Biochemist: The target is a phage tail protein from Novosphingobium: MAFAGASGKAIYVSQNSPLPVTSNACPAIPLSGTTSANLIAGPYTPIIGRSAILTLSGDWSGMVQLSRSTDGGGTRQPITLGGAPWALFSTNCCESVWDESDAAARLYLEITLTSGTLTYRLSQ

The starting nanobody, numbered sequentially along its chain, is: QVQLVESGGGLVQAGGSLRLSCAASGFDLSYYNTAWYRQAPGKEREWVAAINKLGRFKKYADSVKGRFTISRDNAKNTVYLQMNSLKPEDTAVYYCYVESTDDYWGQGTQVTVSA

In silico complex, binder last:
Amino acid sequence: MAFAGASGKAIYVSQNSPLPVTSNACPAIPLSGTTSANLIAGPYTPIIGRSAILTLSGDWSGMVQLSRSTDGGGTRQPITLGGAPWALFSTNCCESVWDESDAAARLYLEITLTSGTLTYRLSQ
Amino acid sequence: QVQLVESGGGLVQAGGSLRLSCAASGFDLSYYNTAWYRQAPGKEREWVAAINKLGRFKKYADSVKGRFTISRDNAKNTVYLQMNSLKPEDTAVYYCYVESTDDYWGQGTQVTVSA
């Protein structure tokens, strides 16, 4: 199938027919992998205003903590909710875990395994 | 002037219900995660429930799961704790907490659950 181009007919990718970006924002690149060792996975660059979803799977023991940096990864802080630990898992899950509102923020999974193999995915 | 005011506490029989409110003035709660804590006499203050600023994420202490519900109404600048199936061990002063750089606490409201 061929698309005929004409003067101004590149409008499907031009300024003449812009798509609304708010409803079709590009997804963040997922942070995903498999590990049998301790790992700090990241950075993950969140899309502001969408919930981040964490999926953990596999046969593993240990802890997974979502953490956050606003200084390019120089310091990371474990995430809290109302002063309580939050997004800290010792079992498999598939949960909405965080809404980010700071464009400077980067997210990390801090994985400490006592045994087994963990498969993880953080996505929006 | 920043202020958090809890209300809705009181005396109730076991099995009963109460709804606590935490009204903020002097700042906009919609920017902050919030929580309820409680402290029984002679015990450490303990976390009870938390809710994120948009109201999408909620977490409960194991002792209250299924019985308590945290909610917020950002238009009214208020956070709520609906407490159902109350037990004598729920007796405590309940505090509203706003997670911010300066960490704001309310003055507390007494909840007493009689056997």

Structural biologist: All structures and binding changes here are computed predictions, not measurements.

Biochemist: Should I expect N52S to leave binding intact, or change it?

Structural biologist: Change it, much for the better, the predictions say. Binder Asn52, in CDR2, only grazes target Leu81 and Asp99, and serine grazes just Leu81. Neighbouring binder Lys53 moves its hydrogen bond from target Ser101 to the Asp99 backbone. The smaller side chain may let CDR2 settle better. This variant becomes the parent.

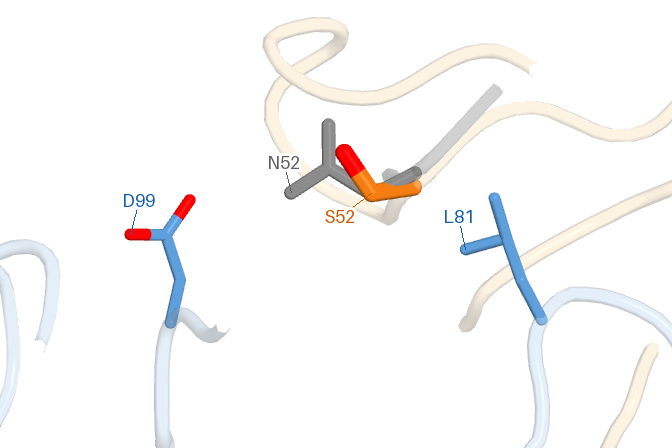
N52S beside target Leu81 and Asp99, with the old side chain gray, the new one orange and target residues blue. Throughout, dashed lines are the polar contacts of just the one model drawn; a bond that most other predictions lack is treated as absent in the text.

Biochemist: True or false: A35R+R56L strengthens binding.

Structural biologist: False; predicted binding is much weaker. In the parent, CDR1 Ala35 rests on target Gly82, while CDR2 Arg56 hydrogen-bonds to target Ser51 and forms a salt bridge with Asp99. The variant has no reliable pose. Arginine may crowd Gly82, and leucine can make neither polar link. Both mutations are dropped.

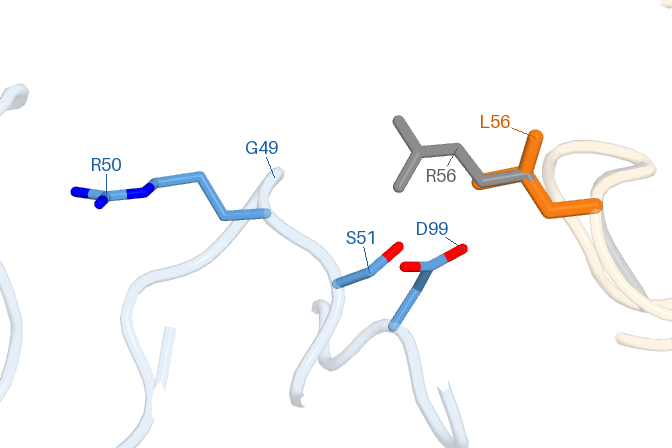
R56L overlaid on the parent's pose, near target Ser51 and Asp99.

Biochemist: Does the T34L+K58R variant bind more tightly than the parent?

Structural biologist: No; it is predicted to bind far more weakly. CDR1 Thr34 brushes target Gly82, and leucine loses that touch. At CDR2 position 58, lysine and arginine both skim target Leu81 and Trp86. Binder Glu99 stops packing against target Thr80, but such small changes hardly explain the loss. The parent stays.

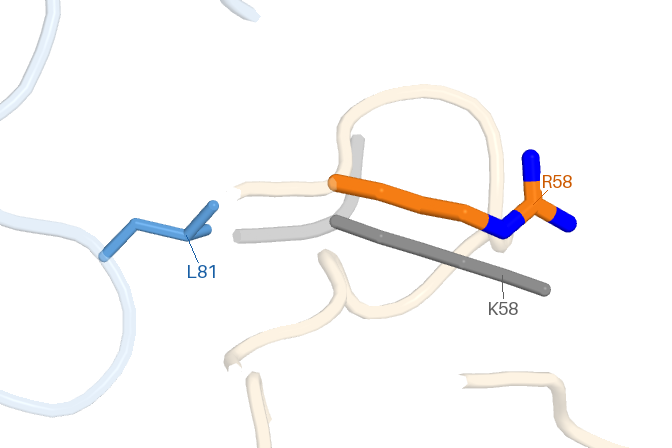
K58R beside target Leu81.

Biochemist: Is my colleague right that L54I+F57K binds more poorly than the parent?

Structural biologist: Yes, far more poorly in the model. In CDR2, Leu54 lies against target Asp99, and Phe57 spreads over target Trp86, the Ser96–Trp98 strand and Asp99. No convincing complex emerges with the mutations. A charged, flexible lysine probably replaces that ring badly, though isoleucine may contribute. Neither is kept.

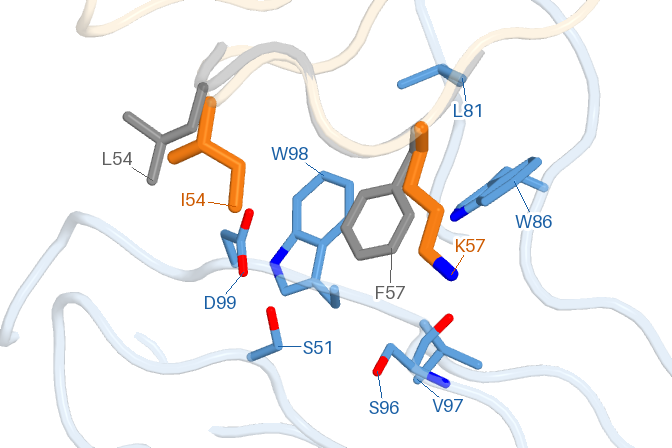
L54I+F57K overlaid on the parent's pose, near target Trp86 and Ser96–Asp99.

Biochemist: Should I expect F57T+Y97Q to preserve binding, or change it?

Structural biologist: Expect a large change for the worse. Binder Phe57 loses its ring, as does CDR3 Tyr97, which lies against target Gly82, and the pose becomes uncertain. Glycine leaves its backbone exposed to a flat aromatic face, so either replacement plausibly costs packing. The parent stands.

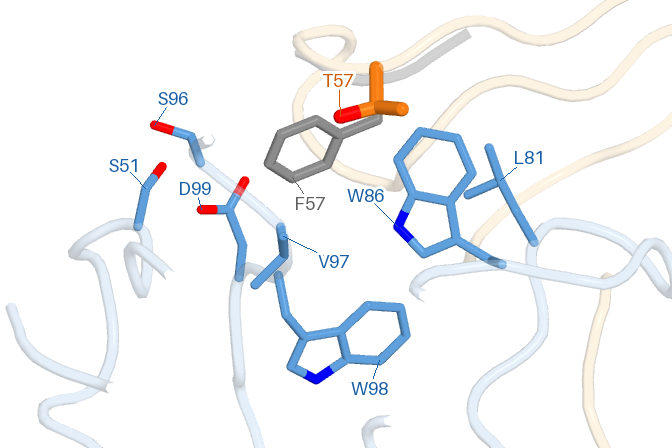
F57T overlaid on the parent's pose, near target Trp86 and Ser96–Asp99.

Biochemist: True or false: N33W+E99V improves binding.

Structural biologist: False; computed binding falls sharply. CDR1 Asn33 sits against target Leu81, and CDR3 Glu99 hydrogen-bonds to target Thr80 and the backbone of Gly82 and Gly83. The variant finds no dependable placement. Valine's side chain cannot make those bonds, and tryptophan may be too bulky. Both are discarded.

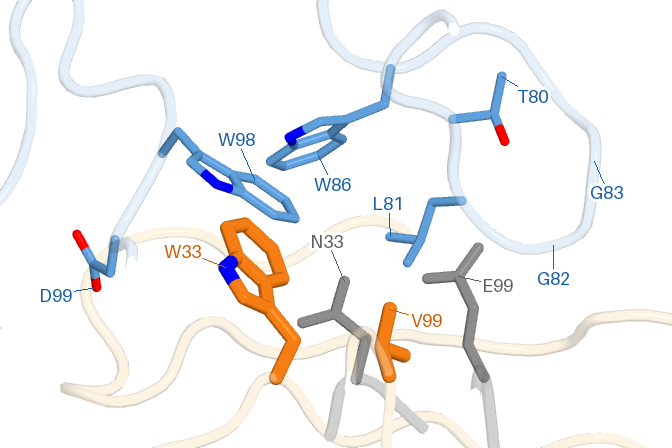
N33W+E99V with target Thr80, Leu81, Gly82 and Gly83.

Biochemist: Does K53S+F57I bind more tightly than the parent?

Structural biologist: No, predicted binding is essentially unchanged. Binder Ile57 still covers target Trp86 and Ser96–Trp98, but not Asp99. Binder Ser53 gives up lysine's hydrogen bond to Asp99 and its contact with Ser101, and binder Arg56 loses its links to Ser51 and Asp99. In apparent compensation, binder Ser52 bonds to Asp99, and the backbone of binder Tyr31 to Ser101. We keep the parent.

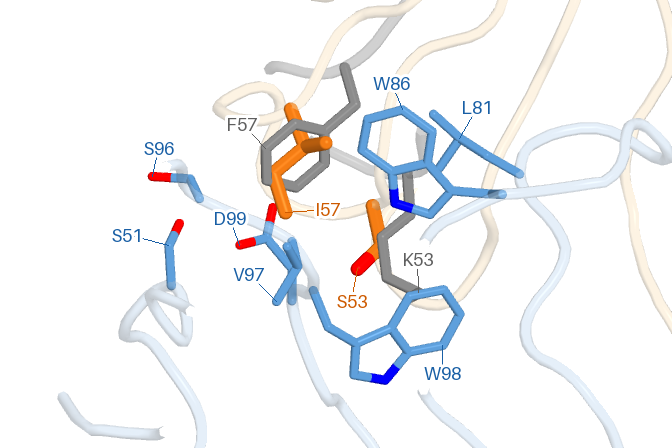
K53S+F57I with target Trp86 and Ser96–Asp99.

Biochemist: My colleague thinks F57I alone binds more poorly than the parent. Is that true?

Structural biologist: Yes, the prediction is much worse. With binder Phe57's broad contact replaced, there is no trustworthy pose, so F57I is rejected. Isoleucine is tolerated alongside Ser53 but not Lys53, perhaps because serine lets the loop rearrange. Hydrophobicity alone seems insufficient here.

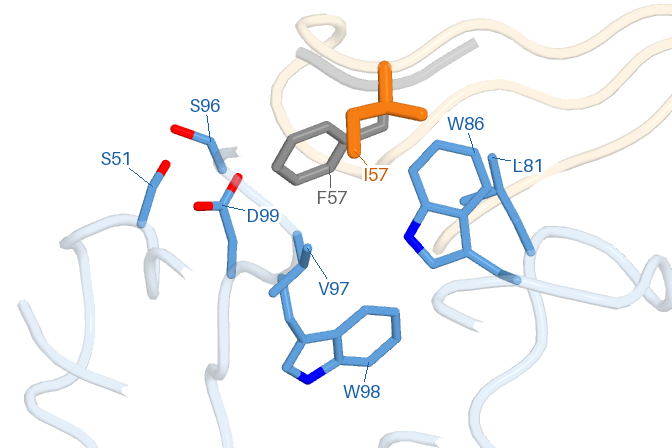
F57I overlaid on the parent's pose, near target Trp86 and Ser96–Asp99.

Biochemist: Should I expect N33I+S52T+E99Y to leave binding intact, or alter it?

Structural biologist: Alter it, with a steep predicted loss. Binder Asn33 and Ser52 both border target Leu81, where branched replacements may fit poorly, and tyrosine is unlikely to reproduce binder Glu99's hydrogen bonds to the Thr80–Gly83 loop. The pose is unresolved and no single mutation can be blamed. None carries forward.

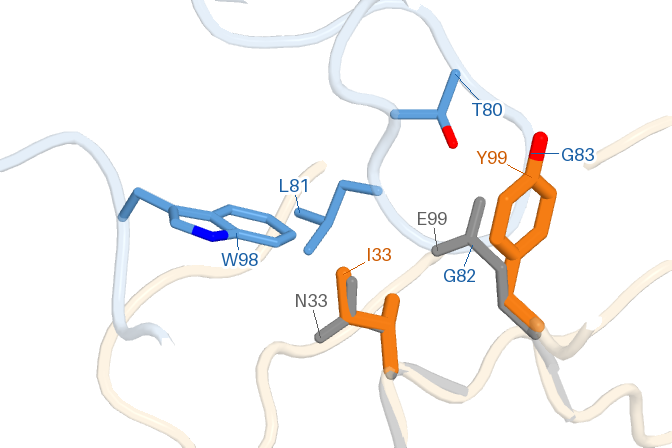
N33I and E99Y overlaid on the parent's pose, near target Thr80–Gly83.

Biochemist: True or false: A50P+Y97G tightens binding.

Structural biologist: False; modelled binding is far weaker, without a credible pose. CDR2 Ala50 touches target Leu81, and proline could distort the binder's backbone there. Glycine removes the whole of binder Tyr97's side chain from target Gly82. The parent is unchanged.

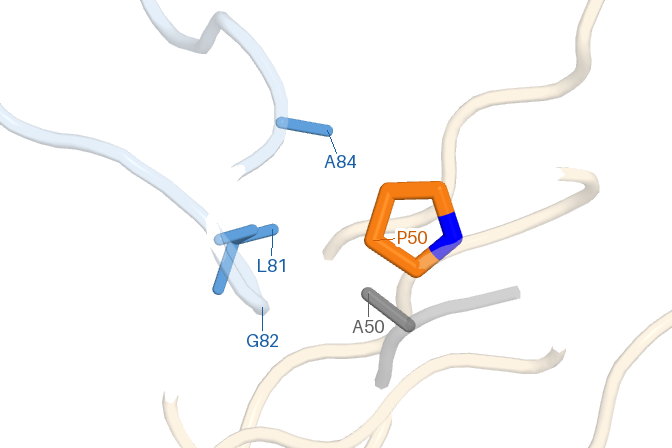
A50P with target Leu81, Gly82 and Ala84.

Biochemist: Does F57K by itself bind more tightly than the parent?

Structural biologist: No; predicted binding is much weaker, and the model cannot place the binder securely. Lysine probably lacks the flat surface that binder Phe57 offers target Trp86 and the neighbouring strand. It is set aside, and shows that the earlier loss needs no help from L54I.

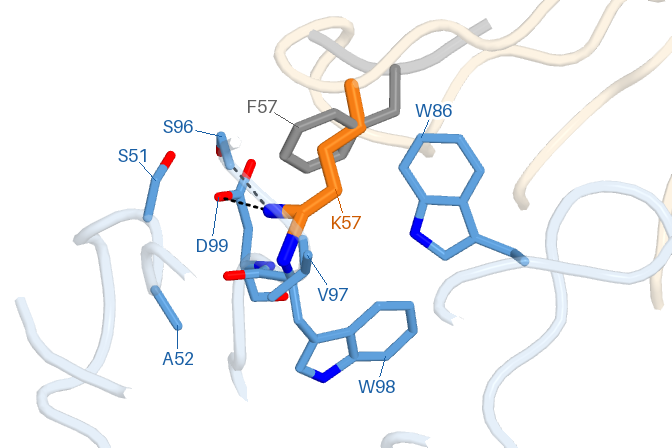
F57K overlaid on the parent's pose, near target Trp86 and Ser96–Asp99.

Biochemist: Is it true, as my colleague thinks, that K53L+F57Y binds more poorly than the parent?

Structural biologist: No, it is predicted to bind more strongly. Binder Tyr57 keeps the packing on target Trp86 and Ser96–Trp98, and adds hydrogen bonds to Ser51, Ser96 and the Trp98 backbone. Binder Leu53 trades lysine's bond to Asp99 for contact with Trp98, still touching Ser101.

The binder's CDR1 also gains contacts with those last two residues, while its Arg56 loses the Ser51 bond and its Lys59 stops packing on Trp86. A ring with a hydroxyl seems suited to this partly polar patch, but the mutations share the credit. This is the new parent.

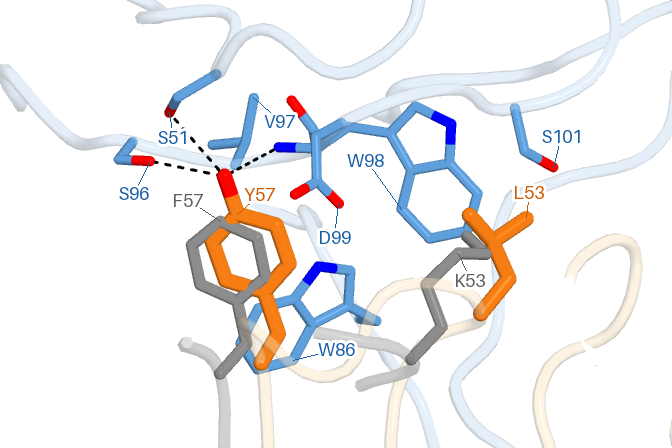
K53L+F57Y with target Ser51, Trp86, Ser96, Trp98 and Ser101.

Biochemist: Should I expect D28S+L29I+D103N to leave binding as it is, or change it?

Structural biologist: Change it for the better, by prediction. Positions 28 and 29 in CDR1 and 103 in CDR3 make no lasting target contact, before or after. Elsewhere, binder Tyr57 gains a bond to target Val97's backbone, and the backbone bond to target Ser101 passes from binder Ser30 to Tyr31. Binder Leu53 shifts from target Trp98 to Asp99, and binder Asn33 also leaves Trp98. The effect looks indirect, perhaps through loop shape or reduced negative charge. All three join the parent.

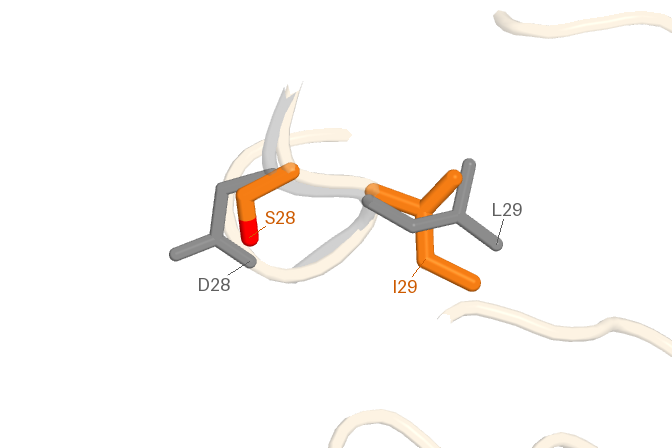
D28S and L29I, with the old binder overlaid on the new pose and no target residue close enough to draw.

Biochemist: True or false: A35Y strengthens binding.

Structural biologist: False; expected binding drops greatly and no clear pose remains. Binder Ala35 fits against target Gly82, apparently with no room for a ring, which is consistent with the earlier loss involving arginine. Alanine stays.

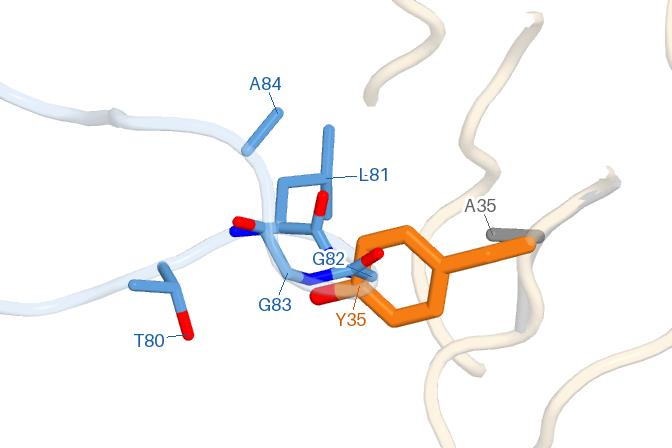
A35Y overlaid on the parent's pose, near target Thr80–Ala84.

Biochemist: Does T34I+A50W+Y57K bind more tightly than the parent?

Structural biologist: No; it is computed to be far weaker, with an undetermined pose. Lysine removes binder Tyr57's ring and hydroxyl from the target strand. Tryptophan may crowd target Leu81 where binder Ala50 fits, and isoleucine's effect beside target Gly82 cannot be separated. All are dropped.

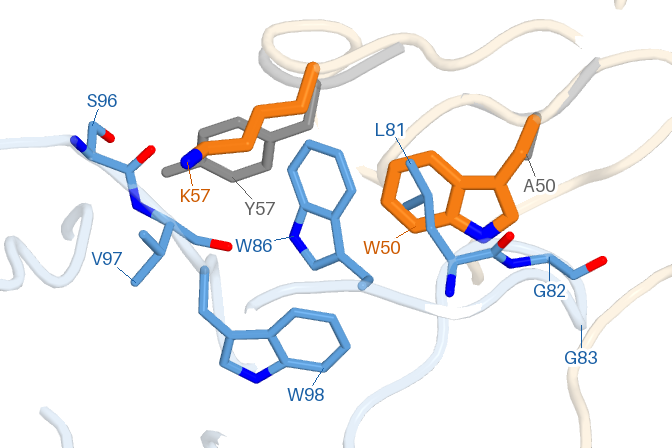
A50W and Y57K overlaid on the parent's pose, near target Leu81, Trp86 and Ser96–Trp98.

Biochemist: Is my colleague right that A50V+R56L+K58N binds more poorly than the parent?

Structural biologist: Yes, much more poorly in the predictions, which settle on no pose. Leucine cannot keep binder Arg56's salt bridge with target Asp99, and valine adds bulk against target Leu81. Binder Lys58 only skims Leu81 and Trp86, so asparagine's role is unclear. The parent is retained.

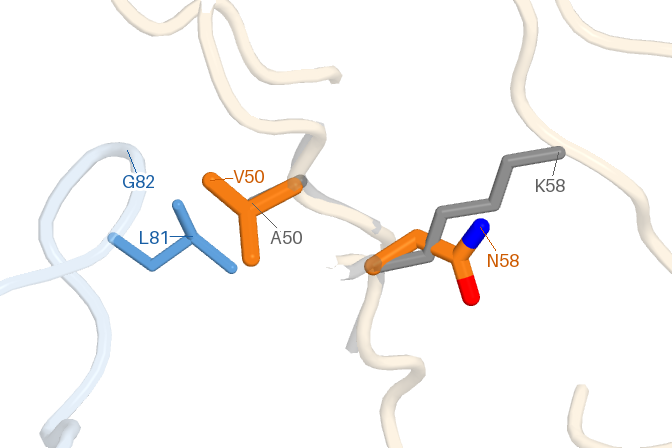
A50V and K58N overlaid on the parent's pose, near target Leu81 and Gly82.

Biochemist: Which design is best overall, and what does this target want?

Structural biologist: The best carries D28S+L29I+N52S+K53L+F57Y+D103N, and is predicted to bind far better than the start: QVQLVESGGGLVQAGGSLRLSCAASGFSISYYNTAWYRQAPGKEREWVAAISLLGRYKKYADSVKGRFTISRDNAKNTVYLQMNSLKPEDTAVYYCYVESTDNYWGQGTQVTVSA

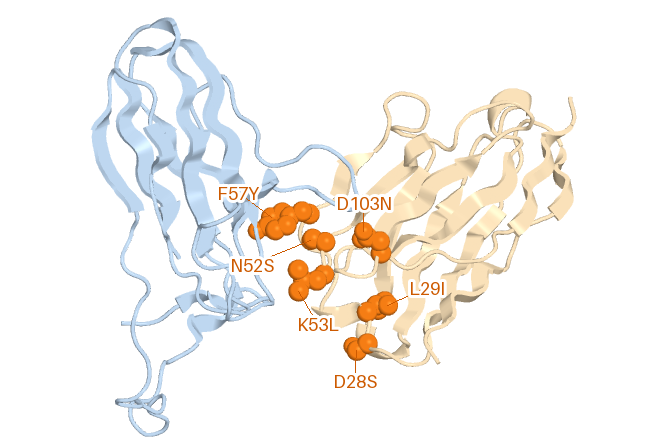
The final complex, with the target pale blue, the binder pale orange and side chains that differ from the start as orange spheres.

Structural biologist: The predictions favor a grip on two patches. Around the target's Thr80–Trp86 loop, they favor small binder residues at 35 and 50, Tyr97 and framework Trp47 for packing, and Glu99, framework Tyr37 and Lys59 for hydrogen bonds to the exposed backbone. Over target Trp86 and the Ser96–Trp98 strand, they favor an aromatic at binder position 57, best as tyrosine paired with Leu53, supported by a small Ser52 and by Arg56 opposite target Asp99.

They argue most directly against bulk at binder position 35 and against lysine, or isoleucine on its own, at 57. Replacing binder Ala50, Arg56, Tyr97 or Glu99 also looks risky, though that evidence comes only from combined mutations.